# Mutational analysis of a nanobody against a Streptomyces DUF4873 domain-containing protein

The site on this target, a DUF4873 domain-containing protein from Streptomyces, poses a mixed chemical problem. A helix bearing tryptophan and histidine lies beside a strand and loops rich in acidic residues, so a binder must accommodate both aromatic rings and charged groups that are costly to remove from water.

Target sequence, possibly one domain of the protein: MGRYNEQATMLIDGVAYPVHAKLEGYFESEETQSFSGKSRVRGHPVWGGTVQTNAQDLTWTIHNAEELILRAEDGREGPFTVSDDNGEGVLRIRGNGRAPFDI

Starting nanobody: QVQLVESGGGSVQAGGSLRLSCAASGVTSLIIIMGWFRQAPGKQREFVAAISFLFDTLYYADSVKGRFTITRDNAKNTMYLQMDSLKPEDTAVYYCNALVKLSSREREGYWGQGTQVTVSS

Structure prediction before any mutation:
């Protein structure tokens, strides 16, 4: 299981906002058939966690967003969706594709 | 046609209370978030409070926390703002806003016409 606990950038429809991200992720495994029998291959990435922002006015922007991207410190990006918002600037996110960090 | 109608504004003495209502009519789609903004003379419109229908979460500006309470009546598509311990600096026109989902990719915001709140010292 990979972990990320650093500064990051949240891109809301391409507009950048500084955040702190606490993320975990792993690859699911899948079985496949071969001449030698069953083998296991790397499946899709599963990642998510929390994103904390200090921006006070993002509530409407996030609710109206079409695309949310997380950019890690090294510049790798991963798309995500918001699954919860505690109302105090902490968002719970679920990855929607590639992870922006080593998992 | 979505319409937002505010009510409950008026004049009160400092320390008093008012309850604003915002009724949404003509809504054939999902409301995503509703909220209150206010604008005092010579100032920019500022956020006051909101309720997310998506996350079921309440949001308050720091200047009103502990004094204002936002609630909703889902059956009526109506949002309320209970304003207690009012101060002269709460004097403003209060506007209701709603973000409505029109399709999977399209959302639209609607504004009410505003209701005046005046707080005398």
């Amino acid at each position: 299981m990979g972990r990320y606990n650093e500064q990051a950038t949240m891109l809301i429809d391409g507009v950048a906002y500084p955040v702190h991200a606490k993320l975990e992720g792993y690859f699911e495994s899948e079985e496949t058939q071969s001449f030698s029998g069953k083998s296991r291959v790397r499946g899709h990435p599963v990642w998510g966690g929390t994103v904390q922002t200090n921006a006070q006015d993002l509530t409407w922007t996030i609710h109206n967003a079409e695309e949310l991207i997380l950019r890690a410190e090294d510049g790798r990006e991963g798309p995500f969706t918001v699954s919860d918002d505690n109302g105090e600037g902490v968002l719970r996110i679920r990855g929607n594709g590639r992870a922006p960090f080593d998992i | 046609q979505v319409q937002l109608v505010e009510s409950g504004g008026g004049s009160v003495q400092a320390g008093g209370s008012l309850r604003l209502s915002c009724a949404a009519s003509g809504v054939t789609s999902l409301i995503i978030i509703m909220g209150w903004f206010r604008q005092a003379p010579g100032k920019q419109r500022e956020f006051v409070a909101a309720i997310s229908f998506l996350f079921d979460t309440l949001y308050y500006a720091d200047s009103v926390k502990g004094r204002f309470t936002i609630t909703r009546d889902n059956a009526k598509n109506t949002m309320y703002l209970q304003m207690d311990s009012l101060k002269p600096e709460d004097t403003a026109v209060y506007y209701c806003n709603a973000l409505v989902k029109l399709s999977s990719r399209e959302r639209e915001g609607y504004w009410g016409q505003g209701t005046q709140v005046t707080v005398s010292s």

Every structure and effect on binding described here comes from computation, and none from experiment. Numbering is sequential along each chain and follows no antibody scheme. Each variant mutates the binder and is built on, and compared with, the best design so far.

1. The first variant changes Y to R at position 59 in CDR2 and R to N at position 105 in CDR3. The starting design has no reliable placement on the target, so neither old residue has assignable contacts. Predicted affinity decreases. The variant cannot be placed either, leaving the loss unexplained.

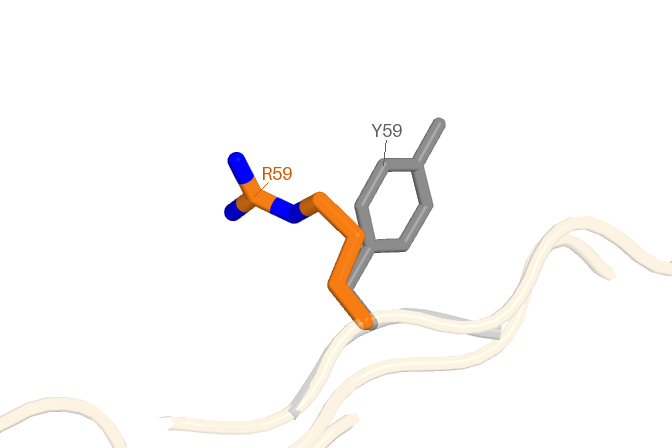
Y to R at position 59, with the old binder overlaid on the new pose, the old side chain gray and the new one orange; target residues, blue elsewhere, are too distant to draw. Only one of the repeated predictions is pictured each time, with dashes for its possible hydrogen bonds; the description keeps to bonds found in a majority of the models.

2. S to L at position 52 in CDR2 is paired with R to N at position 105, again without known starting contacts. The variant scores below the starting design in the prediction. Its binding mode is also unresolved, so no contact accounts for the result.

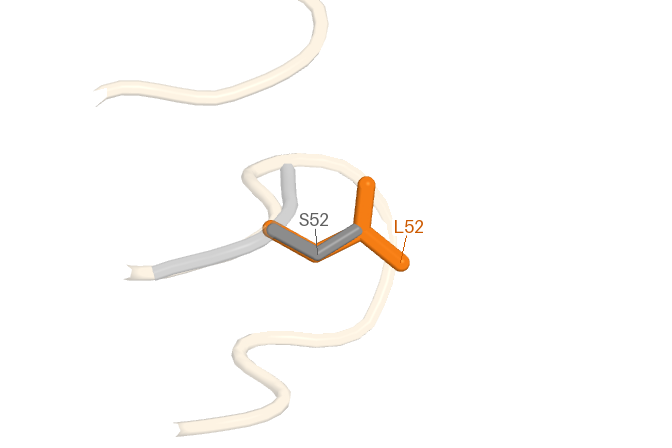
S to L at position 52, with the old binder overlaid on the new pose and no target residue near enough to draw.

3. The mutations are I to L at position 33 in CDR1 and E to R at position 106 in CDR3, where the old contacts are likewise undefined. Predicted affinity increases, and both are carried forward. A defined complex emerges, with L33 against target T59, W60 and H63, while R106 has no consistent partner. Leucine branches farther from the backbone than isoleucine and may fit these rings better, although its effect is not separated from the charge reversal, which could suit an acidic target.

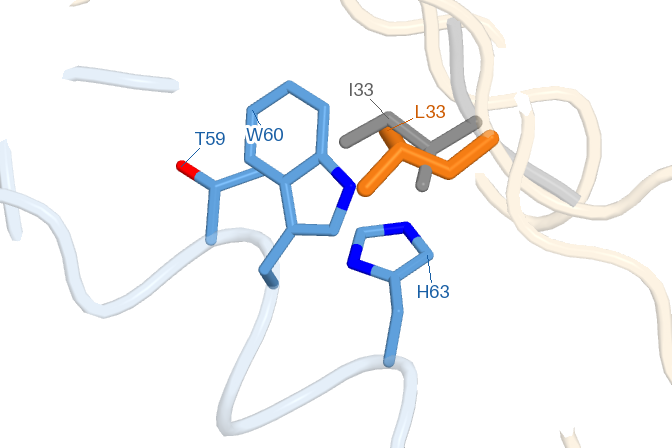
I to L at position 33, with target T59, W60 and H63.

4. This variant combines I to H at position 32 in CDR1 with L to I at position 99 in CDR3. Binder I32 grazes target H63, and L99 rests on target H63 and N64. The result is a predicted loss. H32 remains marginal and I99 adds contact with target W60, but binder R107 loses its hydrogen bond to the target H63 backbone. That missing bond, or the more polar residue at position 32, may outweigh the added packing.

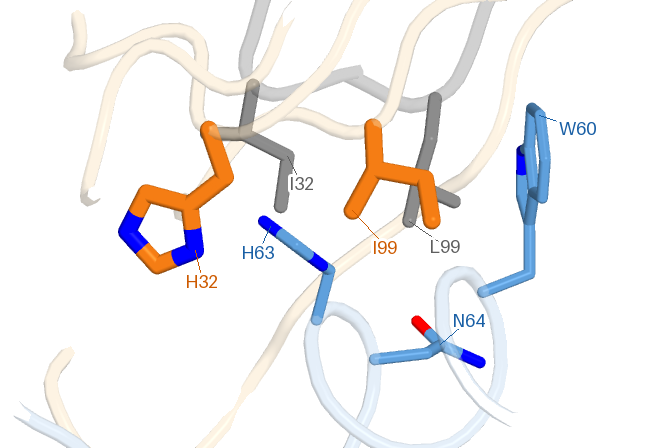
L to I at position 99 and I to H at position 32, with target W60, H63 and N64.

5. I to L at position 32 accompanies F to I at position 55 in CDR2. Whereas I32 only brushes target H63, F55 lies against both that histidine and the target strand from V82 to D85. Predicted affinity decreases sharply, and the binder can no longer be placed reliably. Isoleucine probably cannot span helix and strand as a broad phenyl ring does, though position 32 may contribute.

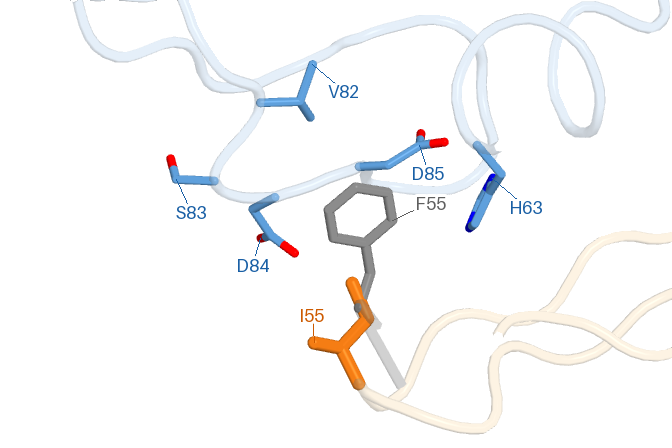
F to I at position 55, overlaid on the earlier pose with target H63 and V82 to D85.

6. The variant changes T to N at position 57 in CDR2 and R to L at position 107 in CDR3. Binder T57 hydrogen-bonds to the target D85 backbone, while R107 bonds to the target H63 backbone and leans on target N64. It comes out far behind in the prediction, without a dependable complex. Leucine has no side-chain hydrogen-bond donor, and asparagine may not reproduce the geometry of threonine, so either attachment could be lost.

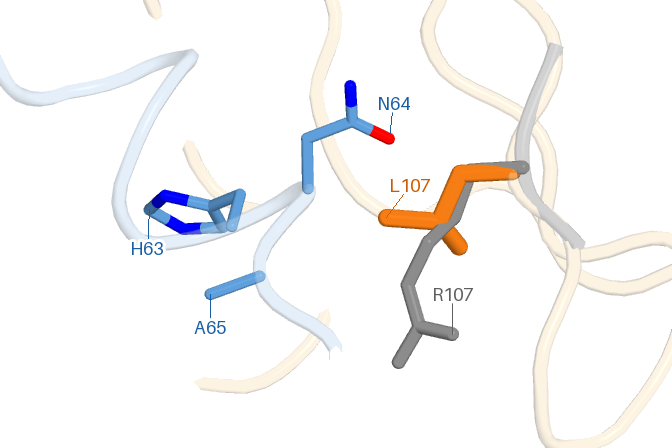
R to L at position 107, overlaid on the earlier pose with target H63, N64 and A65.

7. T to K at position 57 is combined with L to I at position 99. T57 bonds to the target D85 backbone, and L99 contacts target H63 and N64. A predicted gain makes this the best design so far. K57 forms a salt bridge with target D84, and I99 reaches target W60 as well as H63 and N64. Binder Y59 shifts its hydrogen bond with target D85 to that residue's backbone. Because I99 also appears in the losing variant 4, the charge pair is a plausible source of the gain, but neither mutation is tested alone.

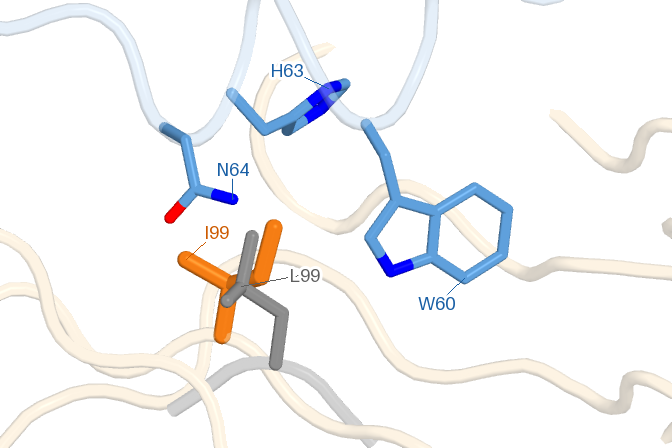
L to I at position 99, with target W60, H63 and N64.

8. Next come I to F at position 99 and R to P at position 105. I99 sits against target W60, H63 and N64, and R105 hydrogen-bonds to the target E66 backbone. The predicted loss is large, and the binding mode becomes uncertain. Phenylalanine may crowd the helix, while proline cannot donate a hydrogen bond and may distort CDR3.

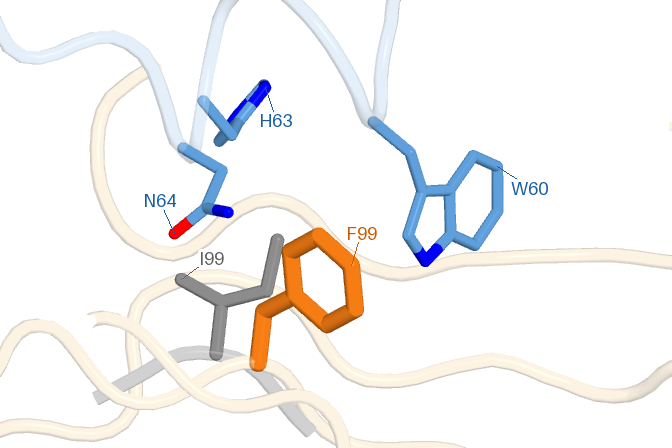
I to F at position 99, with target W60, H63 and N64.

9. G to L at position 35 in CDR1 and L to Y at position 54 in CDR2 both add bulk. G35 lightly touches target W60, and L54 rests on target H63. The variant scores far below the best design so far in the prediction. No reliable complex remains, possibly because one or both larger side chains lack room beside the target rings.

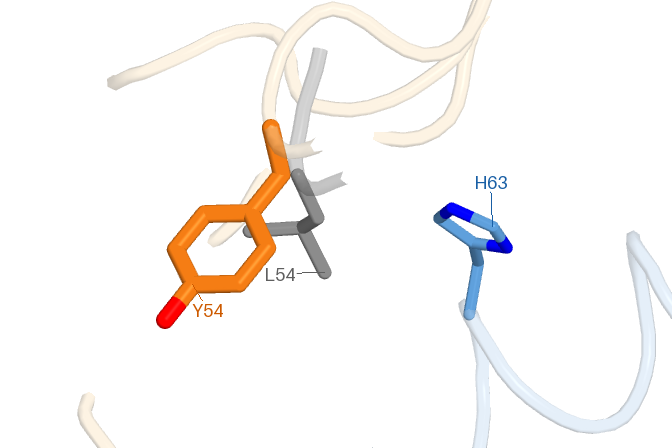
L to Y at position 54, overlaid on the earlier pose with target H63.

10. Both mutations fall in CDR2: S to R at position 52 and Y to R at position 59. S52 hydrogen-bonds to target H63, while binder Y59 contacts target T59 and G87 and bonds to the target D85 backbone. Predicted affinity decreases greatly, and the new contacts cannot be established. Despite the acidic surroundings, long, flexible arginines may be poor substitutes for a compact hydroxyl group and a flat ring.

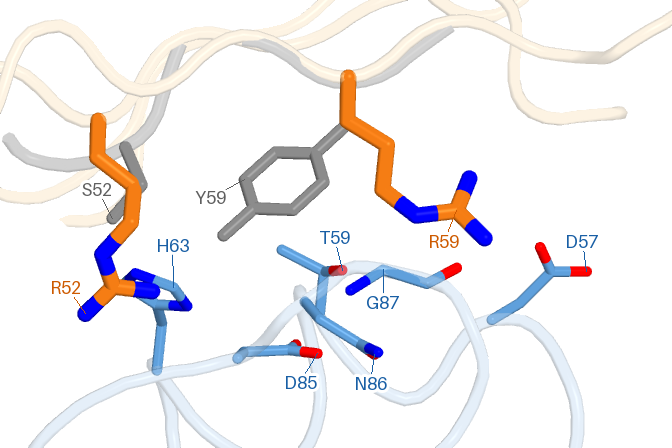
Y to R at position 59 and S to R at position 52, overlaid on the earlier pose with target D57, T59, H63 and D85 to G87.

11. This variant changes G to S at position 35 and G to Q at position 109 in CDR3. The glycines make only glancing contact with target W60 and N64, respectively. It comes out ahead in the prediction, and both mutations are kept. S35 still just brushes target W60, but Q109 lies against it. Binder F47 shifts from target W60 to target D57, S52 adds packing with target H63, and R107 gains a backbone hydrogen bond to target E66. Meanwhile, binder A50 loses contact with target W60, and L33 with target T59. The gain may reflect glutamine covering the indole together with a resettled interface, and cannot be assigned to one mutation.

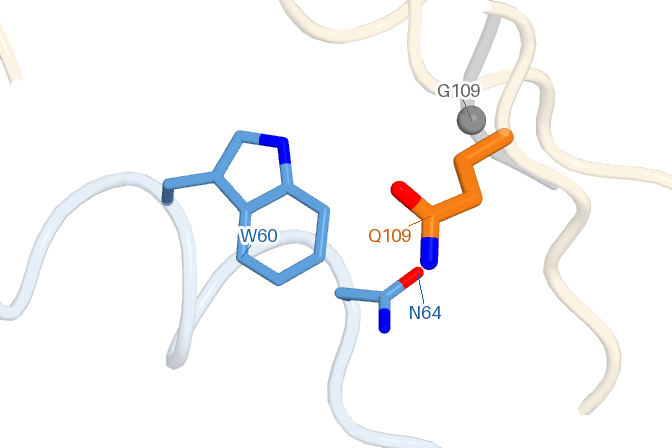
G to Q at position 109, with target W60 and N64.

12. K to T at position 57 and I to L at position 99 restore two starting residues. K57 pairs with target D84, and I99 contacts target W60, H63 and N64. A large predicted loss follows, with no dependable placement. This agrees with variant 7 and suggests that the salt bridge, the fit of isoleucine, or both remain important in the resettled interface.

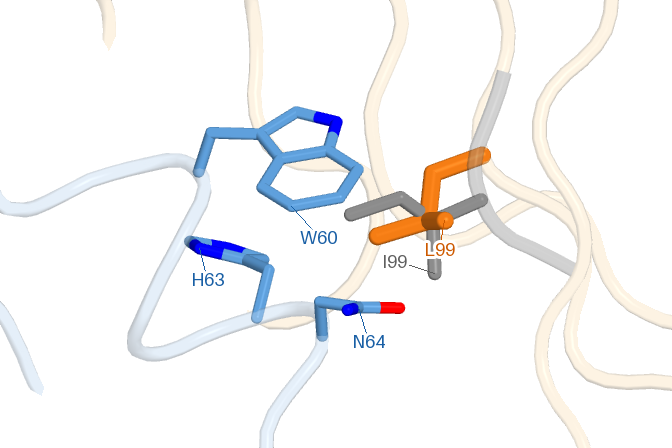
I to L at position 99, with target W60, H63 and N64.

13. Y to H at position 59 accompanies R to D at position 106. Binder Y59 lies on target T59, D85 and G87 and bonds to the D85 backbone, while R106 grazes target E66. The variant falls far behind in the prediction, its binding mode unresolved. Histidine may be too short to keep the hydrogen bond, and aspartate may be repelled by target E66.

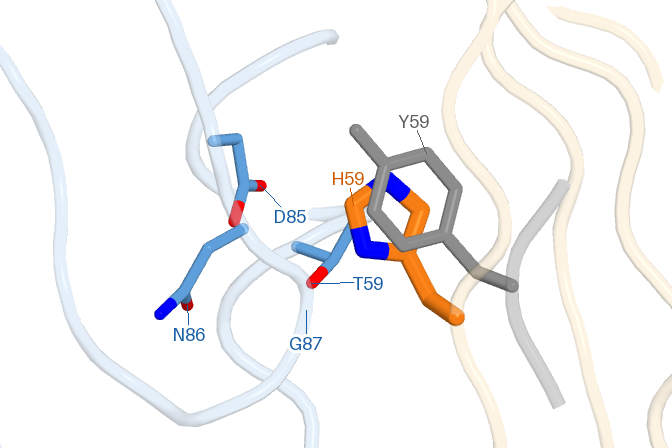
Y to H at position 59, with target T59 and D85 to G87.

14. The mutations are F to M at position 55 and I to M at position 99. F55 bridges target H63 and the strand, and I99 covers target W60, H63 and N64. Predicted affinity decreases steeply, and no clear complex is found. Methionine is nonpolar but flexible, which suggests that at least one position needs a particular shape as well as hydrophobicity.

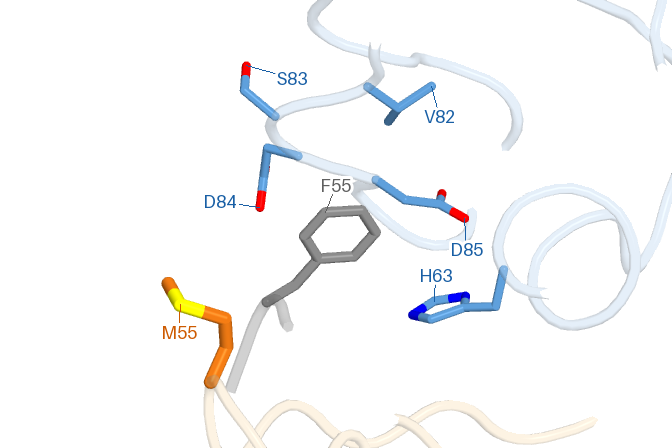
F to M at position 55, overlaid on the earlier pose with target H63 and V82 to D85.

15. K to I at position 57 is paired with Y to R at position 59. K57 forms the salt bridge to target D84, and binder Y59 engages target T59, D85 and G87. In the prediction, the variant scores far below the best design so far and lacks a reliable placement. Net charge is unchanged, so the location of the charge, the tyrosine ring, or both probably matter.

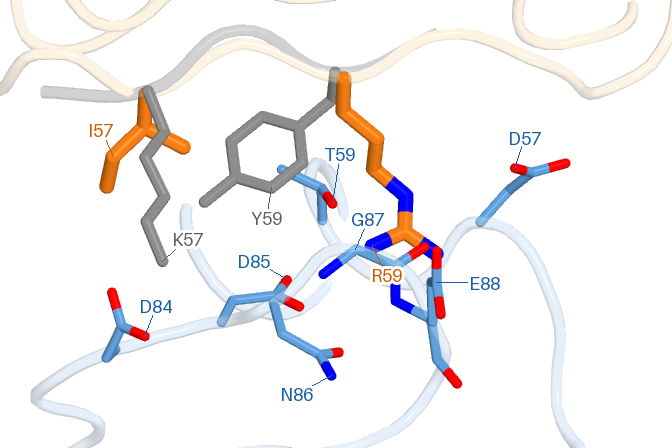
Y to R at position 59 and K to I at position 57, overlaid on the earlier pose with target D57, T59 and D84 to E88.

16. This variant changes S to N at position 35 and F to H at position 55. S35 skims target W60, and F55 contacts target H63 and V82 to D85. The outcome is a large predicted loss, with the interface undefined. The smaller, more polar histidine may cover this surface poorly, and asparagine may be too large at position 35, as leucine may be in variant 9.

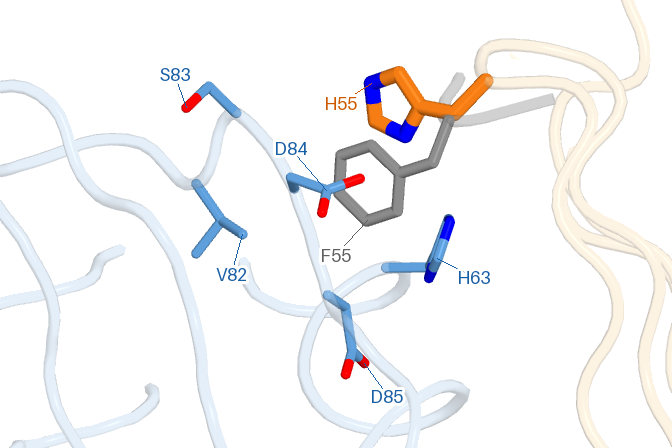
F to H at position 55, overlaid on the earlier pose with target H63 and V82 to D85.

17. L to I at position 33 is combined with K to T at position 57. L33 sits against target W60 and H63, and K57 pairs with target D84. The variant comes out far behind in the prediction and cannot be placed with confidence. Threonine cannot form the salt bridge, yet it allows a defined complex in variant 3, so the altered branching at position 33 may also count.

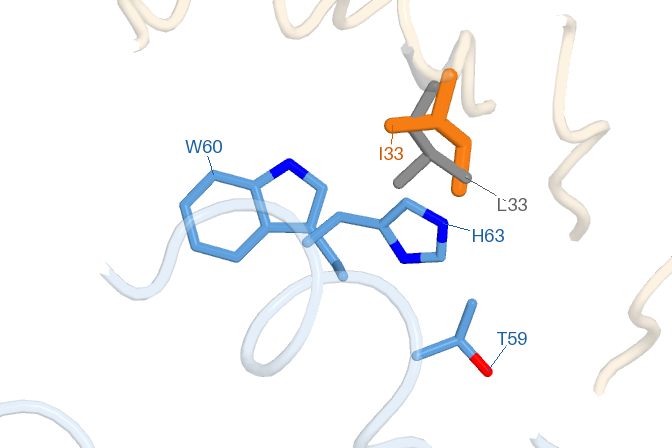
L to I at position 33, overlaid on the earlier pose with target T59, W60 and H63.

18. L to D at position 33 accompanies N to Q at position 97 in CDR3. L33 contacts target W60 and H63, while N97 both touches and hydrogen-bonds to target W60. Predicted affinity decreases sharply, leaving no trustworthy contacts. Aspartate would put a charge where nonpolar packing had been, and the extra methylene of glutamine may misalign the hydrogen bond.

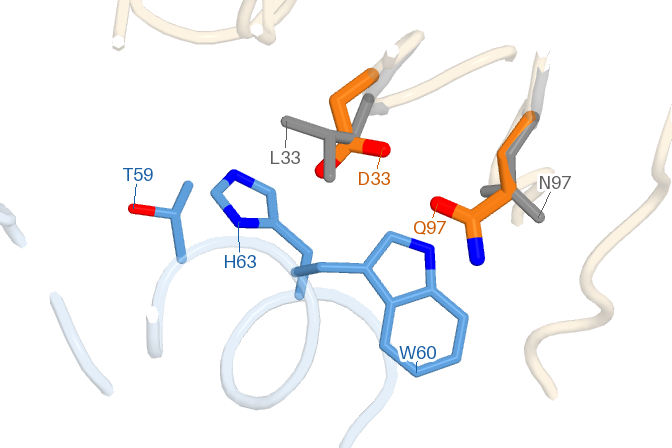
L to D at position 33 and N to Q at position 97, overlaid on the earlier pose with target T59, W60 and H63.

The best design overall is variant 11, which has a confidently modelled interface and a large predicted gain over the start. It carries I to L at position 33, G to S at position 35, T to K at position 57, L to I at position 99, E to R at position 106 and G to Q at position 109.

Final nanobody: QVQLVESGGGSVQAGGSLRLSCAASGVTSLIILMSWFRQAPGKQREFVAAISFLFDKLYYADSVKGRFTITRDNAKNTMYLQMDSLKPEDTAVYYCNAIVKLSSRRREQYWGQGTQVTVSS

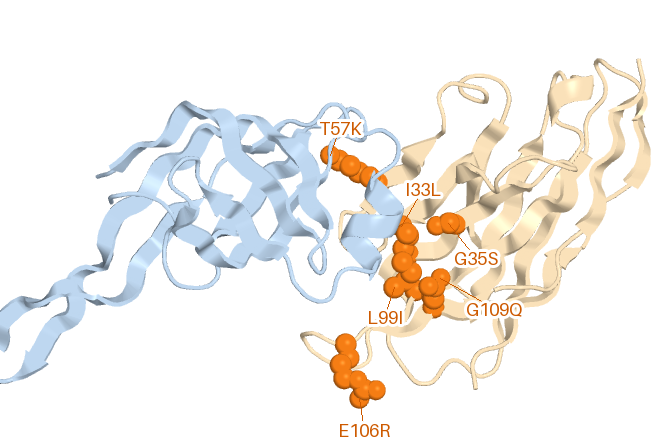
The final complex, with the target pale blue, the binder pale orange and side chains that differ from the start as orange spheres.

The predictions favor a binder that closely surrounds target W60 and H63. Branched aliphatic side chains, leucine at position 33 and isoleucine at 99, contact both rings. Binder F37, Q109 and the hydrogen-bonding amide of N97 add to the cover of target W60, while binder I32, L54 and the small hydroxyl of S52 meet target H63. Binder R107 supplies hydrogen bonds at target H63 and E66.

Toward the acidic strand and loop, the predictions favor a phenyl ring at binder position 55, a positive charge at 57 within reach of target D84, and a tyrosine at 59 bonded to the target D85 backbone. They disfavor variants that replace either aromatic residue, add substantial bulk at 35, 52, 54 or 99, or put aspartate at 33 or 106, and extra positive charge does not appear to compensate for lost fit. Because all mutations come in pairs, each single-position preference remains an inference.